# Designing a minibinder against Arabidopsis makorin

The target is the E3 ubiquitin-protein ligase makorin (MKRN) from Arabidopsis thaliana.

Target sequence: MSDRILCKFFVHGSCLKGENCEFSHDSKDPPNNVCTFYQKRICLYGSRCRYDHVRAASNLPLSSDSESLDRSISTTPSRHLQQQGDNNDGDKSSNVYCIHPREYPICSFAAAGDCPRGNQCPHMHGDLCNTCGKKCLHPFRPEEREEHTKECEKKQKHIEALKQSQDIECSVCLDRILSKATPGERKFGLLTECDHPFCIQCIRNWRSSAPVSGMDVNSTLRACPICRKLSYFVVPSVVWYSSPEEKKEIIDIYKAKLRSIDCKHFNFGNGNCPFGASCFYKHAYSDGHLEEVVLRHLGSQEGETVITDSIRLSEFLGGLQIF

Starting binder sequence: SKVKIVVTVEGDPEELKRIATSLRVSARKAMLKVEVTIETDGTTITVKVEGSPQLVYWFFMVLELIAKTYGAQVTVVEIEVE

Predicted starting complex, target first:
Amino acid sequence: MSDRILCKFFVHGSCLKGENCEFSHDSKDPPNNVCTFYQKRICLYGSRCRYDHVRAASNLPLSSDSESLDRSISTTPSRHLQQQGDNNDGDKSSNVYCIHPREYPICSFAAAGDCPRGNQCPHMHGDLCNTCGKKCLHPFRPEEREEHTKECEKKQKHIEALKQSQDIECSVCLDRILSKATPGERKFGLLTECDHPFCIQCIRNWRSSAPVSGMDVNSTLRACPICRKLSYFVVPSVVWYSSPEEKKEIIDIYKAKLRSIDCKHFNFGNGNCPFGASCFYKHAYSDGHLEEVVLRHLGSQEGETVITDSIRLSEFLGGLQIF
Amino acid sequence: SKVKIVVTVEGDPEELKRIATSLRVSARKAMLKVEVTIETDGTTITVKVEGSPQLVYWFFMVLELIAKTYGAQVTVVEIEVE
């Protein structure tokens, strides 16, 4: 009982709860906390508010300002935060606004990682983010909490992926791909249809090779040098994956980047793209509308193709230089 | 029908060790229906490949990729057709 807050209805002679009141009916007890939402004229609880609706220092002659604070409907109900001069005062007690907990700021020092006042800080501290270790999560703004959590987890995921990628060796040159001399060389060349690792240079060299007469260029040079599974595109990445889900994410990010670039082969509808619906580039007409992709019989066409074409003996011998 | 080829790889002795290792790894990983034998005397790698013409030529293209990566010269010294 010693920590009870004075009942505002008791003070005004209007408490209907009597002995069952949750607030103190002892006039010596401290008054209830002032509702900052009401002082900013944005309290939505009205007479049901548990905080005192006291006009903020509005009786002080130092500040008779009125604040026009219009809020968009898109997030929360908007209210003008006005404080009229003393001319028509009584009106503020009939406008019942409170500061919602969502509007309370958190301590910027705690949010940055270290508050010099610690537990004695008079400002609200955010909840701890377990990923970054900062008290930056606003207790009453779930959208900000979600946004921060996503961004922090993304950073941690990337760091972990880099650690796991350090030991991956190219299937051609056997070098650790992330130990190469330049940032441009420290890239993987992912194939969508298999999991054989290549450095970007080795897989590009394979795809730029001149095929032997009698072998189809697409089925030969777009196939994995190791397993011969056909992959139309090489996806560059600075990290390797440890799961099919991570692989898909890497590929999807790369596709999204390429879809912002007009396909040279489609040429705004005036050309034919040899990759068709499998193309990663944008197929837009001159007016900007996109080519409509008609997907028919979407079985696993690309992932299941293996190089099985035979060649004639004469083509085989012609492909080899014999001295 | 089956073919056999014998290929020699010549280049910097230090790079030949890496080339031989890469060729052995590629042969194991490719799961090709070809037989591959790789021998080295420290100055030359001798590679013998036997199988269908298409798969033998496929492995030859892989071998040329690896050799090119390390600046080595590739020579086909024998071909036998069955």
């Amino acid at each position: 009982m010693s920590d009870r807050i004075l009942c505002k209805f008791f003070v005004h002679g209007s408490c209907l709860k009597g002995e069952n009141c949750e607030f103190s009916h002892d006039s010596k007890d401290p008054p209830n906390n002032v509702c900052t939402f009401y002082q900013k004229r944005i309290c939505l609880y009205g007479s049901r508010c548990r905080y005192d609706h006291v006009r903020a220092a509005s009786n002080l002659p130092l500040s008779s300002d009125s604040e026009s604070l219009d809020r968009s409907i898109s997030t929360t109900p908007s209210r003008h935060l006005q404080q009229q001069g003393d001319n028509n005062d009584g009106d503020k007690s009939s406008n019942v606004y409170c500061i919602h907990p969502r509007e309370y700021p958190i301590c910027s020092f705690a949010a940055a990682g270290d508050c010099p006042r610690g537990n004695q800080c008079p400002h609200m501290h955010g909840d701890l983010c377990n990923t970054c270790g900062k008290k930056c999560l606003h207790p009453f703004r779930p959208e900000e909490r979600e946004e921060h959590t996503k961004e922090c987890e993304k950073k941690q995921k990337h760091i972990e992926a880099l650690k796991q990628s350090q030991d991956i060796e190219c299937s051609v040159c056997l070098d650790r791909i992330l130990s190469k001399a330049t940032p441009g060389e420290r890239k993987f060349g992912l194939l969508t249809e298999c999991d054989h690792p290549f450095c970007i240079q080795c897989i590009r060299n394979w795809r730029s090779s001149a095929p032997v007469s009698g072998m189809d260029v697409n089925s030969t040079l777009r196939a994995c040098p190791i397993c011969r599974k056909l992959s139309y595109f090489v996806v560059p990445s600075v990290v390797w994956y440890s799961s099919p889900e991570e692989k898909k994410e890497i590929i999807d990010i790369y596709k999204a980047k390429l879809r912002s670039i007009d396909c040279k082969h489609f040429n705004f509808g005036n050309g034919n793209c040899p990759f068709g619906a499998s193309c990663f580039y944008k197929h837009a007409y001159s007016d900007g509308h996109l080519e409509e992709v008609v997907l028919r019989h979407l079985g696993s066409q690309e992932g299941e193709t293996v190089i099985t074409d035979s060649i004639r003996l004469s083509e085989f011998l012609g492909g080899l230089q014999i001295f | 029908s089956k073919v056999k080829i014998v290929v020699t790889v010549e280049g910097d002795p230090e790079e030949l060790k890496r080339i031989a290792t890469s060729l052995r790894v590629s042969a194991r990983k490719a799961m090709l229906k070809v037989e591959v034998t790789i021998e080295t005397d420290g100055t030359t790698i001798t590679v013998k490949v036997e199988g269908s013409p298409q798969l033998v030529y496929w492995f030859f293209m892989v071998l040329e990729l690896i050799a090119k990566t390390y600046g080595a010269q590739v020579t086909v010294v024998e071909i036998e057709v069955e």

All structures and binding outcomes described here are computed predictions, and none comes from an experiment.

## Helix 1 beside target S171 and I226

What does S26V do in the binder's first helix?

Prediction: The design scores below the starting binder. S26 only grazes target S171 and I226, yet with valine the binder has no reliable placement. Losing the hydroxyl may matter, though such light contacts do not establish a cause.

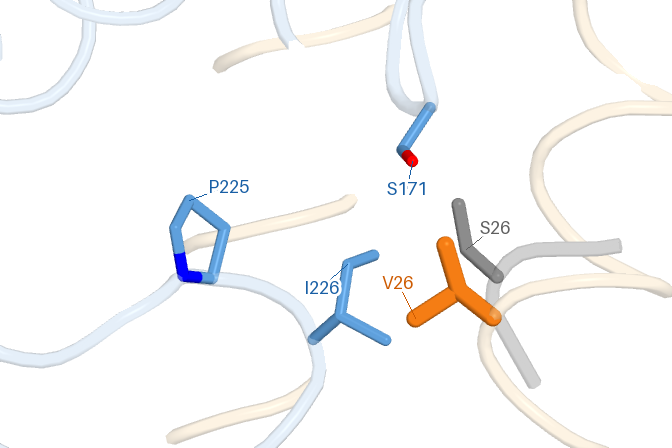
S26V is shown with the old side chain in gray, the new one in orange, and target S171, P225 and I226 in blue. Only one of the repeated predictions is pictured each time, with dashes for its possible hydrogen bonds; the text goes by what most predictions agree on, which may be fewer bonds.

How does S26T fare at the same position?

Prediction: The modelled interface improves, making this the best design so far. Threonine brushes the same target residues as serine, while binder K29 gains packing against target I226. Threonine resembles valine in shape but keeps a hydroxyl, which suggests that a small polar side chain suits this spot.

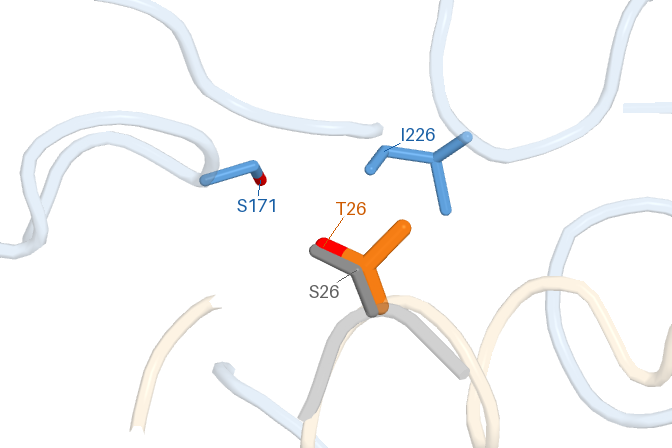
S26T is shown near target S171 and I226, with the old binder overlaid on the new pose.

## Helix 2 beside target V172

With S26T carried forward, what follows from I66K?

Prediction: The change is computed to be strongly unfavorable. Binder I66 makes only marginal contact with target V172, but lysine leaves no dependable bound arrangement. A charge may be poorly tolerated beside that valine, or may disturb the binder's own packing.

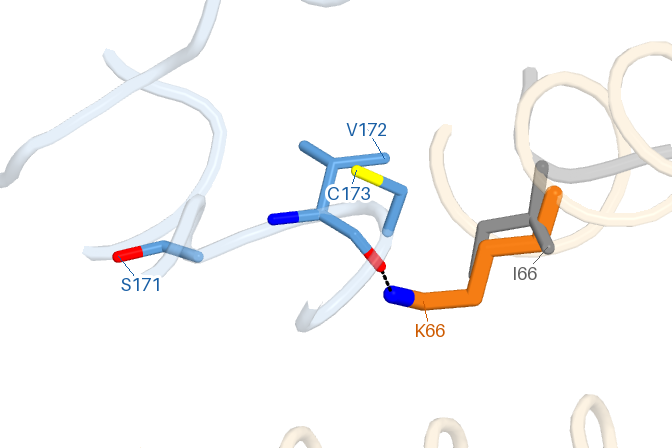
I66K is shown with target S171, V172 and C173.

What about the neighboring change, L65E?

Prediction: This design scores far below the best design so far. Binder L65 rests against target V172, N205 and W206, and with glutamate the complex cannot be modelled with confidence. Burying a carboxylate on this largely nonpolar patch is probably costly.

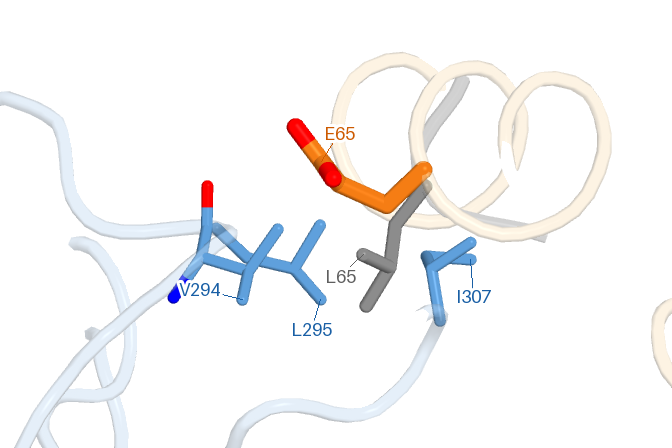
L65E is shown with target V294, L295 and I307, with the old binder overlaid on the new pose.

## The binder loop near target R228

How does M31I affect the complex?

Prediction: The modelled interface deteriorates. Binder M31 has no persistent target partner, and isoleucine just reaches target R228. The binder shifts, bringing its I5 and P53 onto target F316 while losing contacts with target P211, A223 and I226. The cost may lie in this rearrangement.

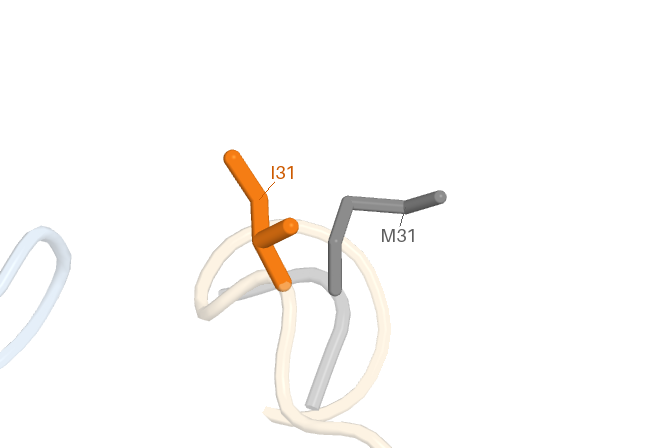
M31I is shown with the old binder overlaid on the new pose and no target residue near enough to draw.

## Both helices around target L174, W206 and I226

What happens with V62L in helix 2?

Prediction: The change is computed to be favorable and joins S26T in the best design so far. Leucine touches target W206 and P225 more lightly than valine does, so its own contacts do not explain the gain. Binder V25 now meets target L174 while binder K29 leaves target I226, perhaps reflecting a small adjustment between the helices.

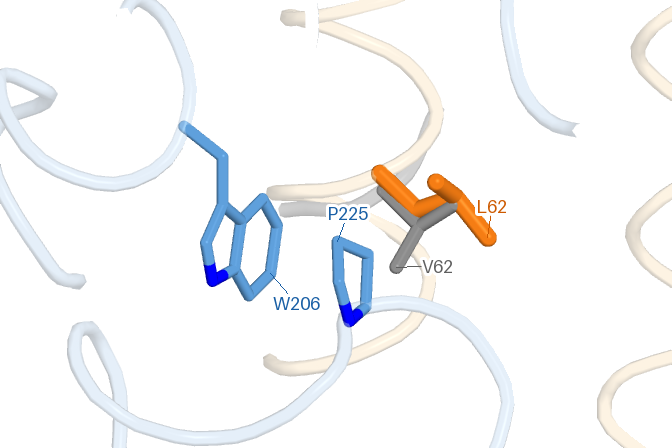
V62L is shown with target W206 and P225.

Where does T21G/W58N stand against the best design so far?

Prediction: It scores far below, with no reliable placement on the target. Binder T21 only skims target L174, but binder W58 lies against target W206, M215, T220, A223, P225 and R228 and hydrogen-bonds to the P225 backbone. Asparagine cannot fill that space. Glycine may also loosen helix 1, so neither change can be blamed alone.

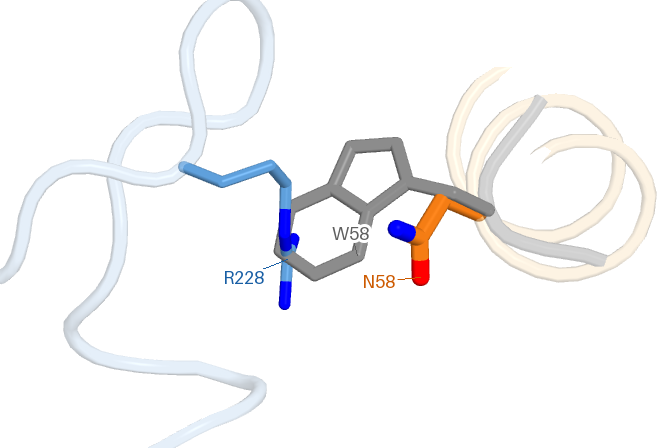
W58N is shown with target R228, with the old binder overlaid on the new pose.

What is the effect of T21N/Q54F/M61A?

Prediction: The combination is computed to be unfavorable. Binder position 21 still grazes target L174, and position 54 trades a light touch on target M215 for packing against R228. Binder M61 reaches target W206, P211, V212, M215 and T220, whereas alanine keeps only W206. Lost nonpolar coverage is a plausible cause, but the changes are not separated, and binder R18 also loses its salt bridge to target D175.

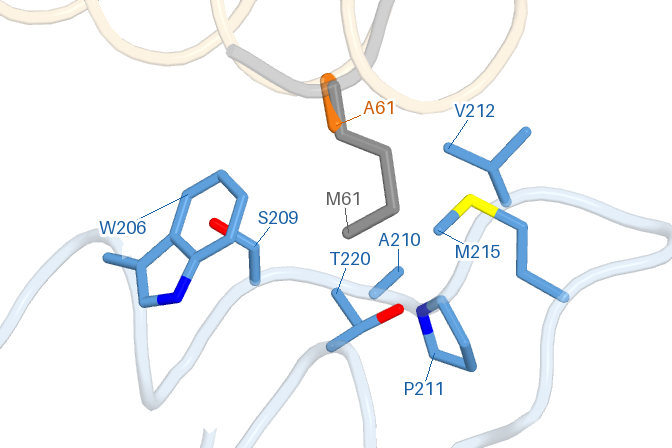
M61A is shown with target W206, S209, A210, P211, V212, M215 and T220.

How does the interface respond to A30K in helix 1?

Prediction: The modelled interface deteriorates sharply. Binder A30 sits against target I226, while lysine finds no lasting partner. The binder moves, and its M61 loses target P211, V212 and M215. A long, charged side chain seems ill suited to this close approach.

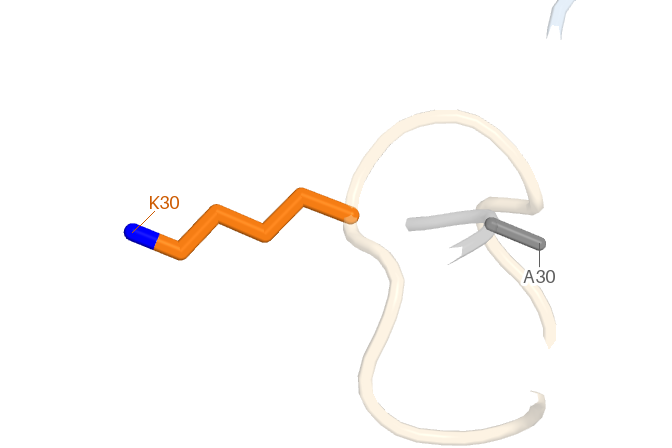
A30K is shown with the old binder overlaid on the new pose and no target residue within drawing range.

What comes of W58V/M61V/I66F, all in helix 2?

Prediction: The design scores far below the best design so far, and no convincing complex emerges. Valines are too short to reproduce the packing of binder W58 and M61 around target W206, M215 and T220, and they tend to suit helices poorly. Phenylalanine adds bulk where binder I66 grazes target V172. Any of these could contribute.

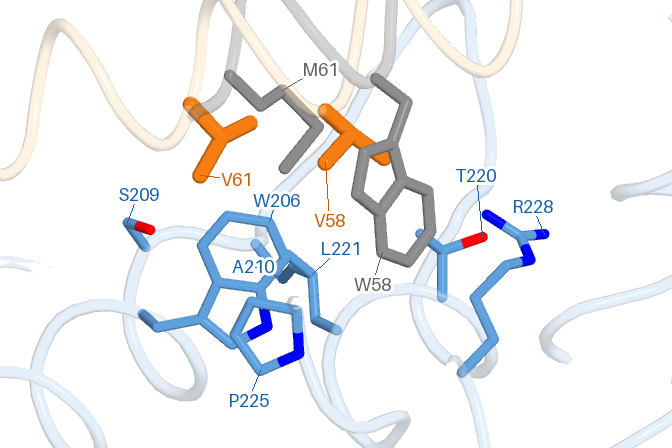
W58V/M61V is shown with target W206, S209, A210, T220, L221, P225 and R228.

## The rim at target V212 and R228

How does T21H/L55E/F60R compare?

Prediction: It scores slightly above the best design so far and takes its place. Binder L55 hardly reaches target R228, whereas glutamate forms a salt bridge with it. Binder R60 packs against target V212 more fully than phenylalanine does, plausibly through its aliphatic stem, and position 21 still only brushes target L174.

Elsewhere, binder T26 gains a hydrogen bond to the target S171 backbone and binder K68 meets target N205, while binder M61 and Y70 lose some packing. The charge pairing is an appealing explanation, but no design isolates it.

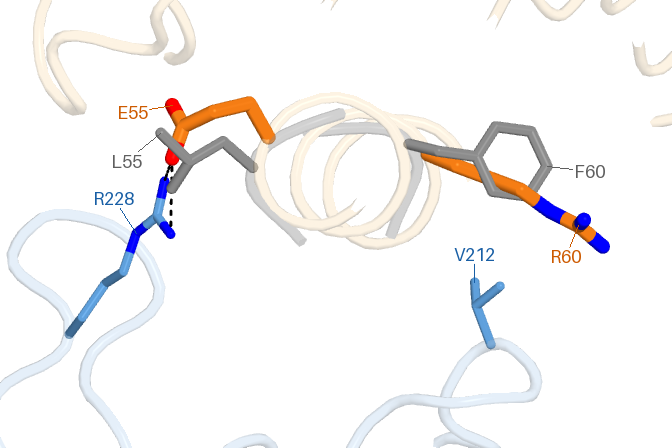
L55E/F60R is shown with target V212 and R228.

## Helix 1 along the target loop from S171 to L174

With T21H/L55E/F60R retained, what does R18N/A30F/R60I do?

Prediction: The set is computed to be highly unfavorable. Neither residue at binder position 18 holds a steady contact here, and I60 packs against target V212 as arginine does. F30 reaches target S171 and P225 as well as alanine's partner, I226. However, the pose shifts, and binder S22 and T26 lose their hydrogen bonds to the target backbone. The ring may wedge helix 1 out of place, although its effect is not isolated.

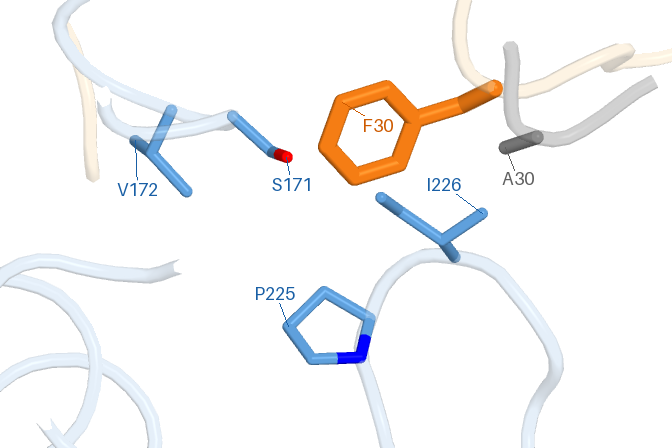
A30F is shown with target S171, V172, P225 and I226.

What results from S22E?

Prediction: The design scores about level with the best design so far, so serine stays. Binder S22 hydrogen-bonds to the target V172 backbone and lies against L174, while glutamate packs against target C173 and L174. Binder T26 picks up a bond to the V172 backbone, and binder Y70 loses its bond to C173. These gains and losses appear to cancel.

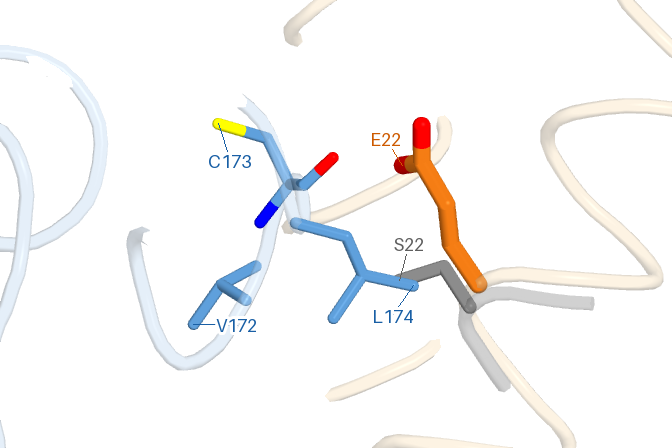
S22E is shown with target V172, C173 and L174.

How does T26R/R60F fare?

Prediction: The modelled interface deteriorates greatly. Binder R26 keeps the hydrogen bond to the target S171 backbone and adds packing against I226, while F60 only skims target V212. The binder shifts, losing the bond from its S22 and the packing of its V25 and A30. Crowding by arginine may be responsible, though the change at position 60 could share the blame.

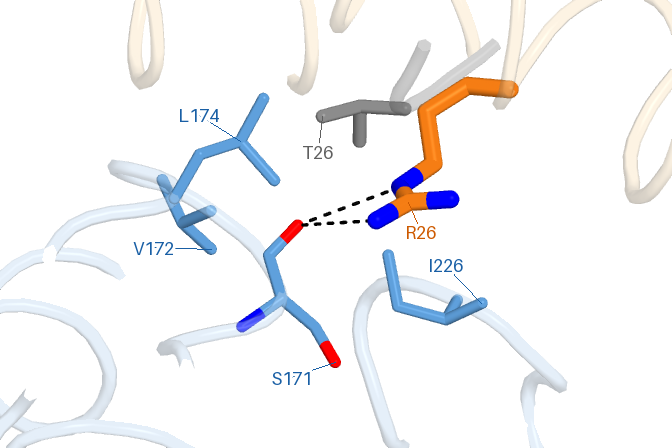
T26R is shown with target S171, V172, L174 and I226.

## The whole interface

The best design overall carries T21H/S26T/L55E/F60R/V62L. It scores far above the starting binder, and its interface is predicted with confidence.

Its sequence: SKVKIVVTVEGDPEELKRIAHSLRVTARKAMLKVEVTIETDGTTITVKVEGSPQEVYWFRMLLELIAKTYGAQVTVVEIEVE

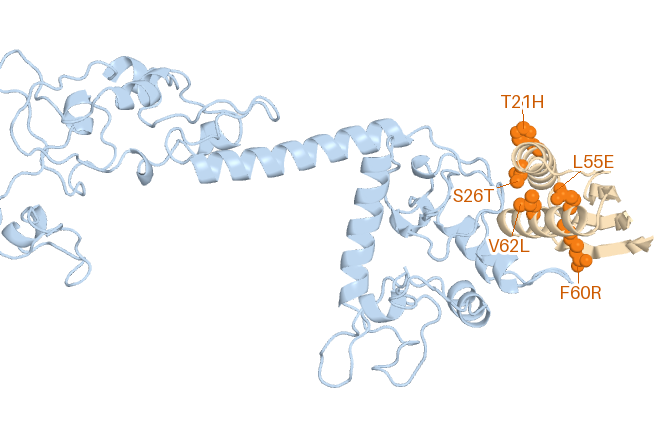
The whole complex is shown with the target in pale blue, the binder in pale orange, and side chains that differ from the start as orange spheres.

The predictions favor a hydrophobic center on binder helix 2, where W58, M61 and L65 surround target W206 and W58 also bonds to the target P225 backbone. Binder Y57 covers target V212 and M215, and leucine is preferred to valine at binder position 62. Charge is accommodated at the rim, with binder E55 pairing with target R228 and binder R60 and K68 lying against target V212 and N205.

On helix 1, the predictions favor compact side chains: threonine at 26 for the target S171 backbone, valine at 25 against target L174, and alanine at 30 against target I226. Binder S22 and Y70 add hydrogen bonds to the target backbone, though position 22 also tolerates glutamate. The modelled results argue against charge at binder positions 65 and 66, valine at 26 and isoleucine at 31. They also caution against long or bulky residues at 26 and 30 and smaller ones at 58 and 61, although much of that evidence comes from combined changes.